Minibinder variants against the antitoxin SocA-like Panacea domain-containing protein

The binder covers a broad, mostly helical surface of the antitoxin SocA-like Panacea domain-containing protein, where nonpolar and aromatic side chains lie among charged ones, and extends onto neighboring loops. It has 65 residues, with two helices and a loop at each end. All structures and binding effects described here are computed, and none is measured.

Target sequence: MIYKAIDVANWFINQFDKESGDVITHLKLQKLLYFSEAWCQVLLDRELFSENMEAWSHGPVVREVFSQFKSFGWNPLDATDEVIEFDSEVKDVLLQVMETYGNVSAKTLEHLTHQDIPWNEARGDLSPEVKCSNRISKQSLKSFFNEKYGDKLYG

Starting binder: SREDSGLSLEELYRNMREAMDEIIREISDRVFGPATAAERLVRRRRQDEQLQEDYRQGRWKPYEQ

Backbone model:
């Protein structure tokens, strides 16, 4: 089953509890979507969401999710009641992504995506500050994560 | 492939977390300096708050392409 990126995004937003001081911003949300797609591709051999990712200056972005949350700017996102049930394998991967990246700053996650081949291939020779909407290849994403992390993953 | 590894899903998840924690620690230490886990959490909140303040003050362009 392939999901909508907005449903994955809403799931992540609900994992953060403002009462505990744990907030999520739009920048961080987009980074979590990128890593979720990557790890579903690698661990499950599945496409997580059907939407494309684009190589924006601050890292990968799902445009459809951006349109939903652009009014927040850089402010913390609000929790939502619009949450679906994921199949157990996908939910397990989303939980691992939360465990791994959820406590990492948005700027650190941005730096991480700027080092990844899929983002850089889509940017070509563009300097980091230049605006770009070039599509990130999900095939490149899967290949890169397998090549870079495969030894430790399957080791 | 993942099936060829002989590992359970839980083993793969643990290996994934360990591999990524290592890389994240290296990048965070290189960019912001070495820190404890507690110090990293405080630094994360400060960085997120600074990003929001820079946006409000016009030092950061709107989040766009």
């Amino acid at each position: 089953m392939i999901y909508k990126a907005i449903d994955v995004a809403n799931w992540f937003i609900n994992q953060f509890d403002k009462e505990s001081g744990d907030v999520i911003t739009h920048l961080k949300l987009q980074k979590l979507l990128y890593f979720s797609e990557a790890w579903c591709q690698v661990l499950l051999d599945r496409e997580l969401f059907s939407e494309n990712m684009e190589a924006w200056s601050h890292g990968p972005v799902v445009r459809e999710v951006f349109s939903q949350f652009k009014s927040f700017g850089w402010n913390p996102l609000d929790a939502t009641d619009e949450v679906i049930e994921f199949d157990s394998e996908v939910k397990d991967v989303l939980l691992q992504v939360m465990e791994t990246y959820g406590n990492v700053s948005a700027k650190t996650l941005e730096h991480l995506t700027h080092q990844d081949i899929p983002w850089n291939e889509a940017r070509g020779d563009l300097s980091p500050e230049v605006k770009c909407s070039n599509r990130i290849s999900k095939q490149s994403l899967k290949s890169f994560f397998n090549e870079k992390y495969g030894d430790k993953l399957y080791g | 492939s993942r099936e060829d590894s002989g590992l359970s899903l839980e083993e793969l998840y643990r290996n994934m977390r360990e591999a990524m924690d290592e890389i994240i620690r290296e990048i965070s230490d290189r960019v912001f300096g070495p820190a404890t886990a507690a110090e990293r959490l405080v630094r994360r909140r400060r960085q997120d708050e600074q990003l929001q303040e820079d946006y409000r003050q016009g030092r950061w362009k709107p989040y766009e392409q």

Each variant is made from and compared with the baseline, the best design so far.

Variant 1. Relative to the baseline, L12S/R30H is predicted to make the design a poorer binder. Both edits lie in helix 1, where Leu12 rests against target Leu153 and Tyr154 and Arg30 only grazes target Gln115. The variant cannot be placed reliably on the target. Loss of leucine's nonpolar bulk is a plausible cause, but the two edits are not separated.

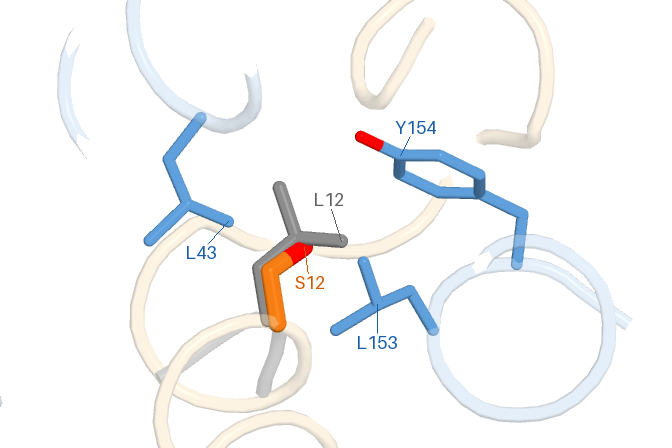
L12S beside target Leu43, Leu153 and Tyr154, with the old side chain gray, the new one orange and target residues blue. Throughout, dashed lines are the polar contacts of just the one model drawn; a bond that most other predictions lack is treated as absent in the text.

Variant 2. The complex with the binder bearing N15F is predicted to be looser than with the baseline. Asn15, in helix 1, touches target Leu153 and hydrogen-bonds to its backbone. A phenyl ring cannot make that bond and needs more room, which may explain the result, although the variant's binding geometry is uncertain.

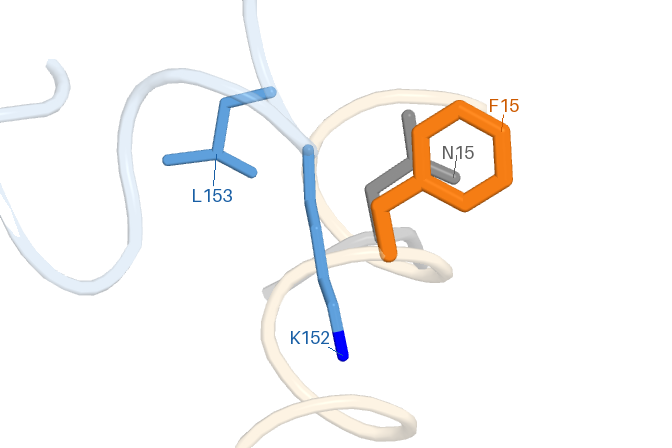
N15F beside target Lys152 and Leu153.

Variant 3. With R2F/L7R included, the binder is expected to underperform the baseline. In the binder's N-terminal loop, Arg2 lies against target Leu43 and Leu7 against target Tyr154. The edits remove a charge at one contact and add one at the other. No dependable pose emerges, and either edit could be responsible.

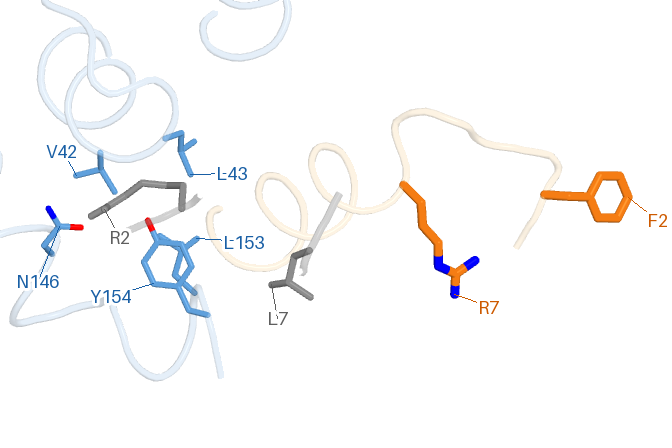
R2F/L7R laid onto the baseline pose, near target Val42, Leu43, Leu153 and Tyr154.

Variant 4. Compared with the baseline, W60R yields a better predicted binder. Position 60, in the binder's C-terminal loop, contacts target Trp74 with either side chain. Arginine can pair favorably with an aromatic ring, but here it also approaches the like charge of target Lys107. Binder Tyr55 loses target Gly73, and binder Gln65 loses a backbone hydrogen bond with target Ser57, so the contacts do not readily explain the gain. W60R joins the baseline.

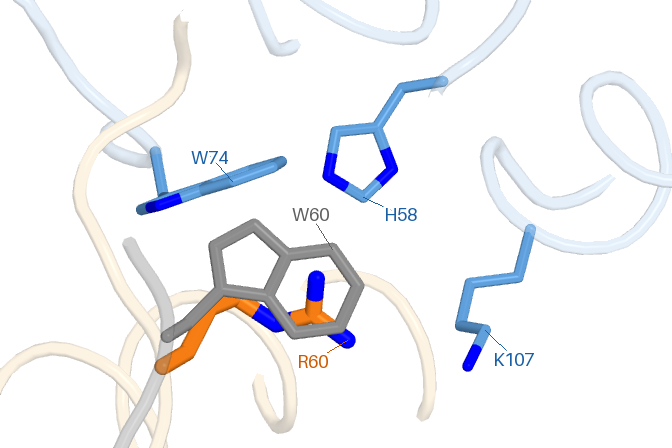
W60R among target His58, Trp74 and Lys107.

Variant 5. The modelled complex bearing Q52W/Y55M is likely looser than the baseline complex. Both helix 2 positions keep their partners: target Asn75 and Pro76 for residue 52, and target Trp74 for residue 55. Binder Tyr63 loses contact with target Gln30. Tryptophan may be too bulky, or methionine may suit the target's indole ring less well than tyrosine does.

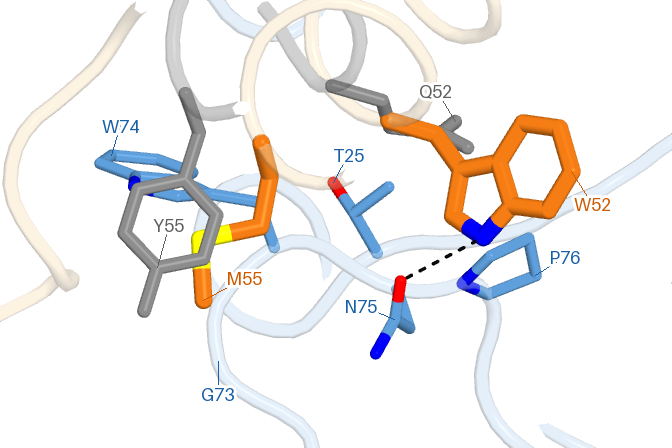
Q52W/Y55M beside target Thr25, Gly73, Trp74, Asn75 and Pro76.

Variant 6. As long as S1E/Q52F is included, the binder is predicted to trail the baseline. At the binder's N-terminus, Ser1 brushes target Tyr154, whereas Glu1 has no stable partner. Binder Phe52 keeps target Pro76 but loses Asn75, and binder Tyr63 again parts from target Gln30. Position 52 may prefer a polar amide to a ring, though neither aromatic edit is tested alone.

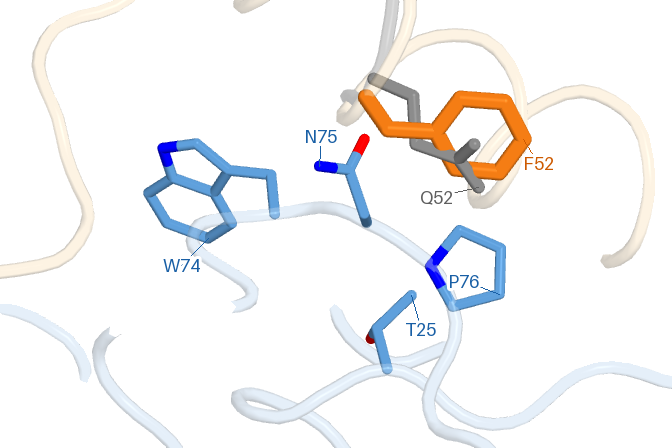
Q52F beside target Thr25, Trp74, Asn75 and Pro76.

Variant 7. Relative to the baseline, M16E makes the design a far poorer predicted binder. Met16, in helix 1, nestles against target Trp39, Gln96 and Val97. With glutamate, no trustworthy bound arrangement is found. Burying a carboxylate in this largely nonpolar site probably strips it of water with little compensation.

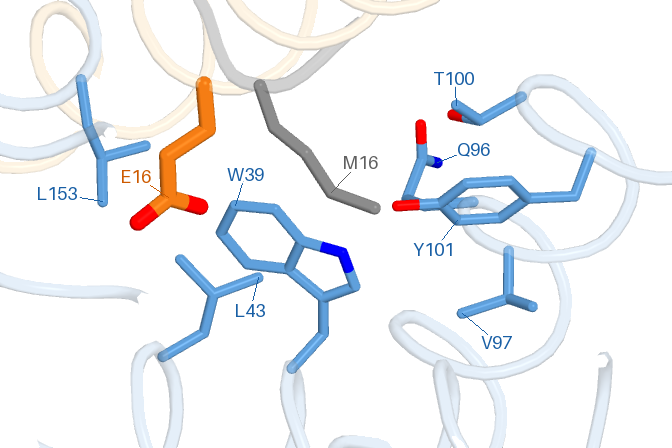
M16E laid onto the baseline pose, among target residues including Trp39, Gln96 and Val97.

Variant 8. The complex formed with the A19R binder is computed to be looser than with the baseline. Ala19, in helix 1, touches target Lys152, and arginine reaches target Tyr149 as well. Binder Arg2 gains a salt bridge to target Glu89 and binder Leu9 gains packing, but binder Glu22 loses its salt bridge to target Lys152. A long, positive side chain may sit poorly beside that lysine.

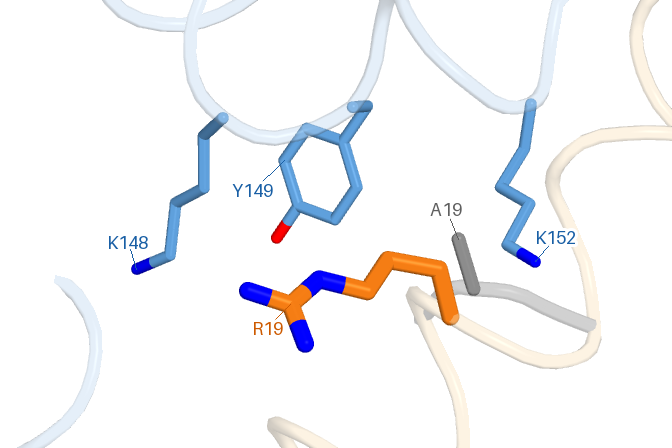
A19R near target Lys148, Tyr149 and Lys152.

Variant 9. Carrying L12D, the binder is expected to fall far behind the baseline. The helix 1 leucine that meets target Leu153 and Tyr154 becomes a short, charged residue that also favors helices less, and the pose is unresolved. This single edit suggests that position 12 needs nonpolar bulk, consistent with variant 1.

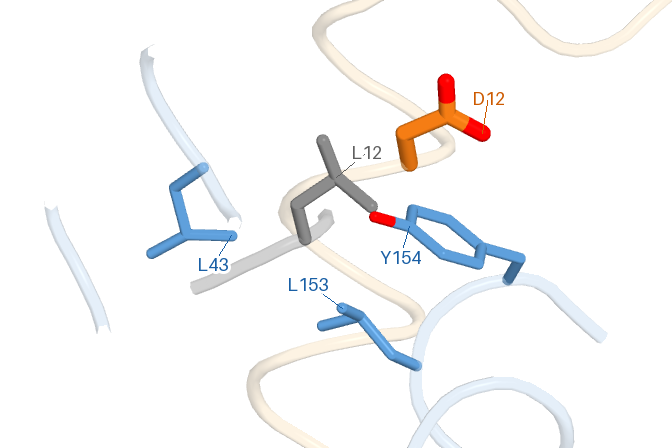
L12D laid onto the baseline pose, beside target Leu43, Leu153 and Tyr154.

Variant 10. Against the baseline, S1Y gives a roughly equivalent predicted binder. The terminal serine's glancing contact with target Tyr154 gives way to a backbone-to-backbone hydrogen bond with target Leu43. Binder Arg2 loses its own bond to that leucine and engages target Tyr154, while binder Met16 loses target Val97. The exchanges appear to cancel, and the edit is not kept.

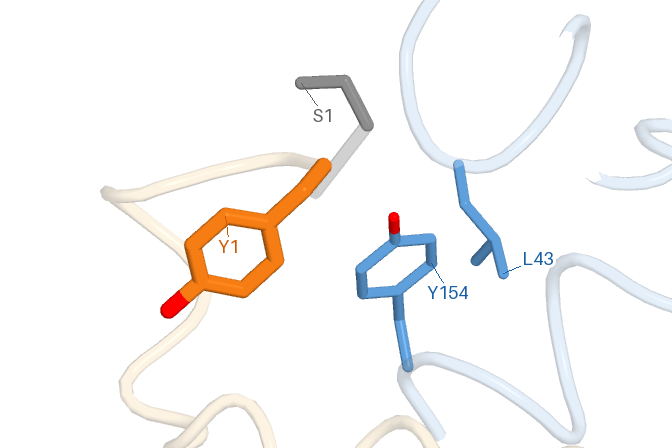
S1Y near target Leu43 and Tyr154, with the old binder laid onto the new pose.

Variant 11. The complex bearing Y13L is predicted to be tighter than the baseline complex. In helix 1, leucine retains tyrosine's contacts with target Leu43, Asp92 and Gln96 and adds Val93. Binder Leu9 gains target Leu44 and Glu89, although binder Leu12 loses target Leu153. A compact aliphatic side chain probably fits this nonpolar patch better than a long phenol. Y13L joins W60R in the baseline.

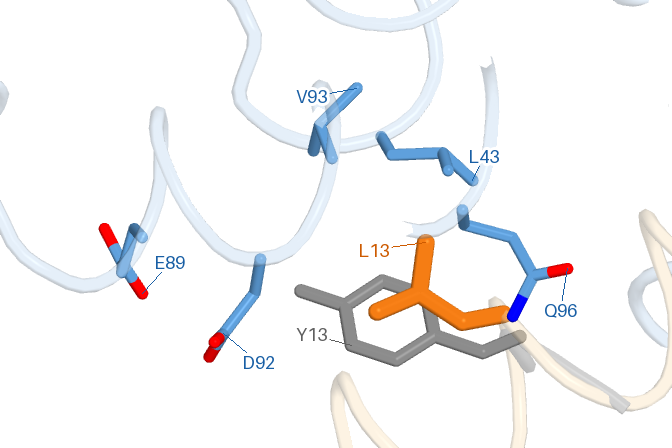
Y13L among target Leu43, Glu89, Asp92, Val93 and Gln96.

Variant 12. With L13G included, the binder is predicted to underperform the baseline. Glycine gives up target Leu43, Asp92 and Val93 and scarcely reaches Gln96. Gains elsewhere, including a hydrogen bond from binder Arg17 to target Gln96, do not compensate. The edit likely leaves the patch unfilled and may also destabilize helix 1.

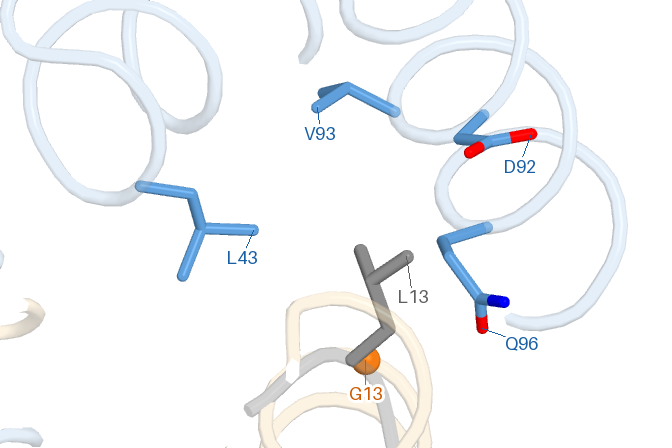
L13G beside target Leu43, Asp92, Val93 and Gln96.

Variant 13. Relative to the baseline, E22K/K61G leaves predicted binding about equal. Helix 1 loses the salt bridge from Glu22 to target Lys152, and loop position 61 loses its backbone hydrogen bond to target Trp74. New contacts, such as binder Ile27 with target Thr108, may offset these losses. Neither bond looks essential, so the broken salt bridge alone probably does not explain variant 8. The baseline stands.

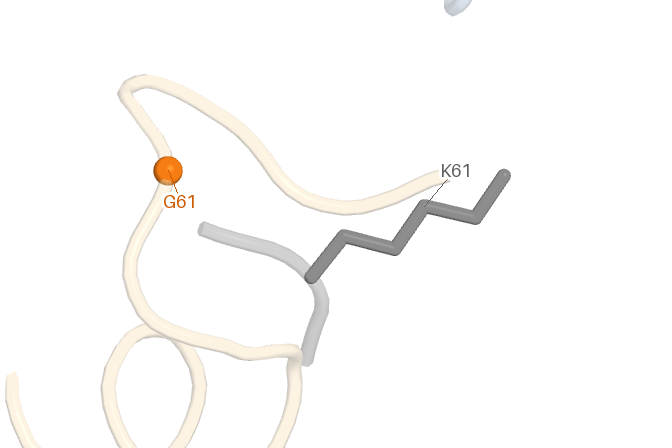
K61G, with the old binder laid onto the new pose and no target residue close enough to draw.

Variant 14. The modelled complex bearing R60W is likely about as tight as the baseline complex. The restored loop tryptophan keeps target Trp74 and adds a hydrogen bond to target His58, while binder Lys61 and Gln65 lose backbone bonds. Given variant 4, arginine's advantage seems modest or dependent on context, since Leu13 is now present. Arg60 stays.

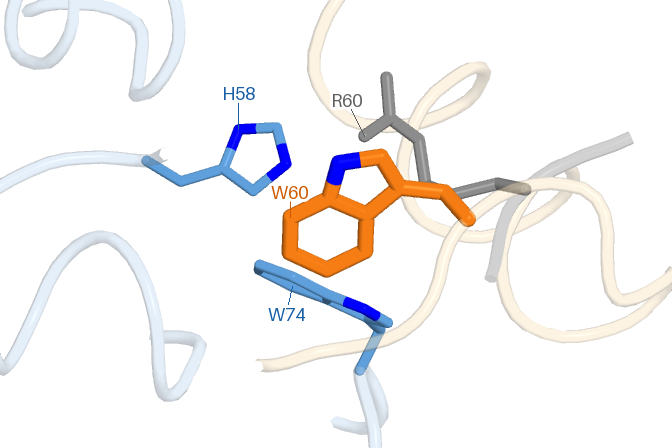
R60W beside target His58 and Trp74.

Variant 15. As long as K61P/P62G is included, the binder is expected to track the baseline closely. In the C-terminal loop, Pro61 preserves the backbone hydrogen bond to target Trp74, which evidently needs no lysine side chain. Binder position 62 remains at the fringe of the interface. Neither edit is retained.

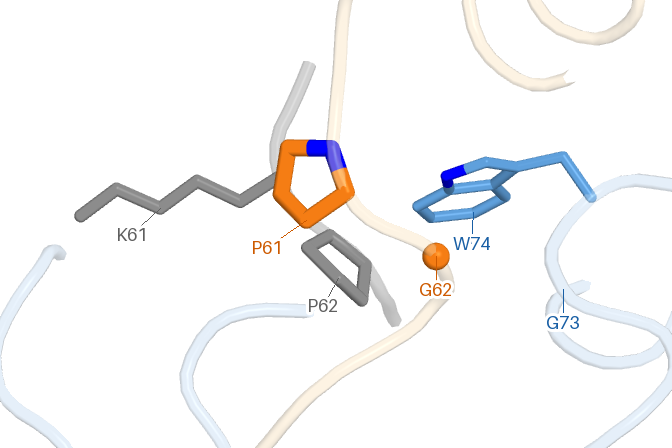
K61P/P62G beside target Gly73 and Trp74.

Variant 16. Compared with the baseline, I27V/R44W makes the design a far better predicted binder. Val27, in helix 1, keeps isoleucine's contact with target Leu112. In helix 2, Arg44 forms a salt bridge with target Asp22 but sits near the positive target Lys28. Trp44 gives up that bridge, still covers target Val104 and Ser105, and hydrogen-bonds to target Thr108, while binder Asp48 gains a salt bridge with target Lys28. A neutral indole plausibly relieves repulsion while supplying both a broad face and a hydrogen-bond donor, but neither edit is isolated. Both enter the baseline.

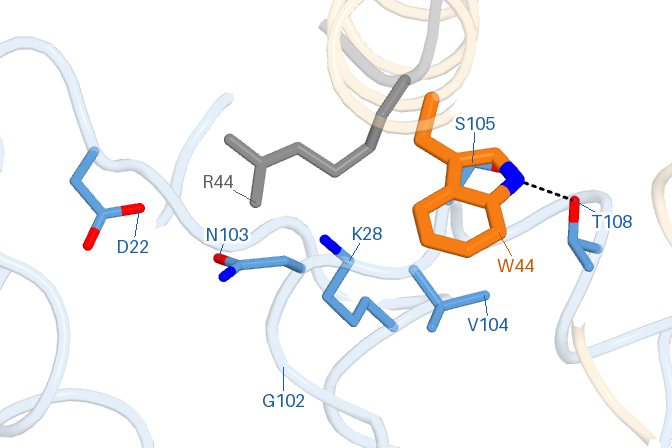
R44W among target Asp22, Lys28, Val104, Ser105 and Thr108.

Variant 17. The complex with the Q65L binder is computed to be about as tight as with the baseline. The C-terminal residue keeps target Trp56 and trades a hydrogen bond to the backbone of target Cys132 for packing against Lys131 and Ser133. This end seems to accept either chemistry, and Gln65 stays in the binder.

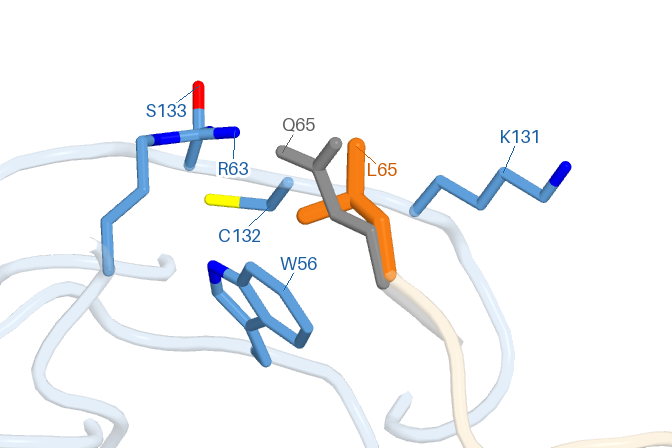
Q65L near target Trp56, Lys131, Cys132 and Ser133.

Variant 18. Carrying F32Y/R45M, the binder is predicted to perform much like the baseline. Phe32, in helix 1, lies against target Lys107, Thr108 and His111. Tyrosine keeps only the histidine but hydrogen-bonds to it, perhaps an even trade. In helix 2, Arg45 skims target Gly21, and methionine makes no lasting contact. The baseline is unchanged.

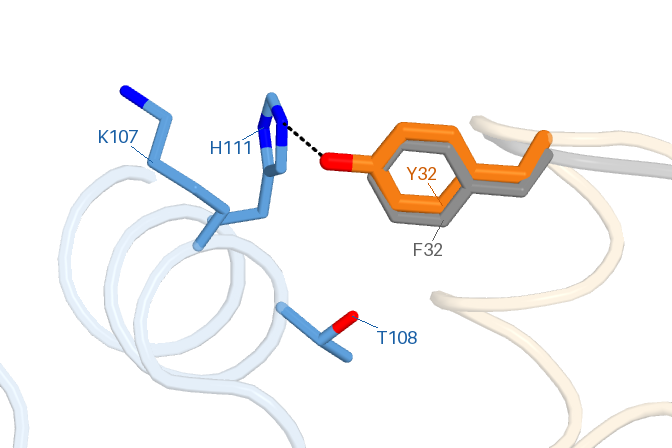
F32Y beside target Lys107, Thr108 and His111.

The best design overall is variant 16, which carries Y13L/I27V/R44W/W60R and is predicted to bind far better than the start.

Final binder: SREDSGLSLEELLRNMREAMDEIIREVSDRVFGPATAAERLVRWRRQDEQLQEDYRQGRRKPYEQ

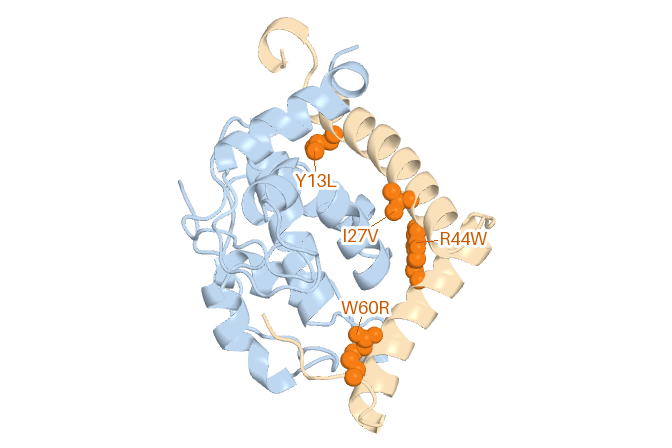
The whole final complex, with the target pale blue, the binder pale orange and side chains that differ from the start as orange spheres.

The predictions favor a nonpolar face on binder helix 1: Leu12 against target Tyr154, Leu13 against target Leu43 and Val93, and Met16 against target Trp39 and Val97. Binder Met20 and Ile24 extend this face, though neither is varied. Alongside it, asparagine at 15 supplies a hydrogen bond to the target backbone, and alanine at 19 fits beside target Lys152.

On helix 2, they favor Trp44, tested together with Val27, over target Val104 and Ser105, with binder Asp48 paired to target Lys28. Binder Gln52 and Tyr55 suit the loop around target Trp74. The binder's C-terminal loop is more permissive, accepting arginine or tryptophan at 60 once Leu13 is present, and glutamine or leucine at 65.

Above all, the predictions disfavor acidic residues at binder positions 12 and 16. They also argue against glycine at 13, phenylalanine at 15, arginine at 19 and, less certainly, aromatic rings at 52.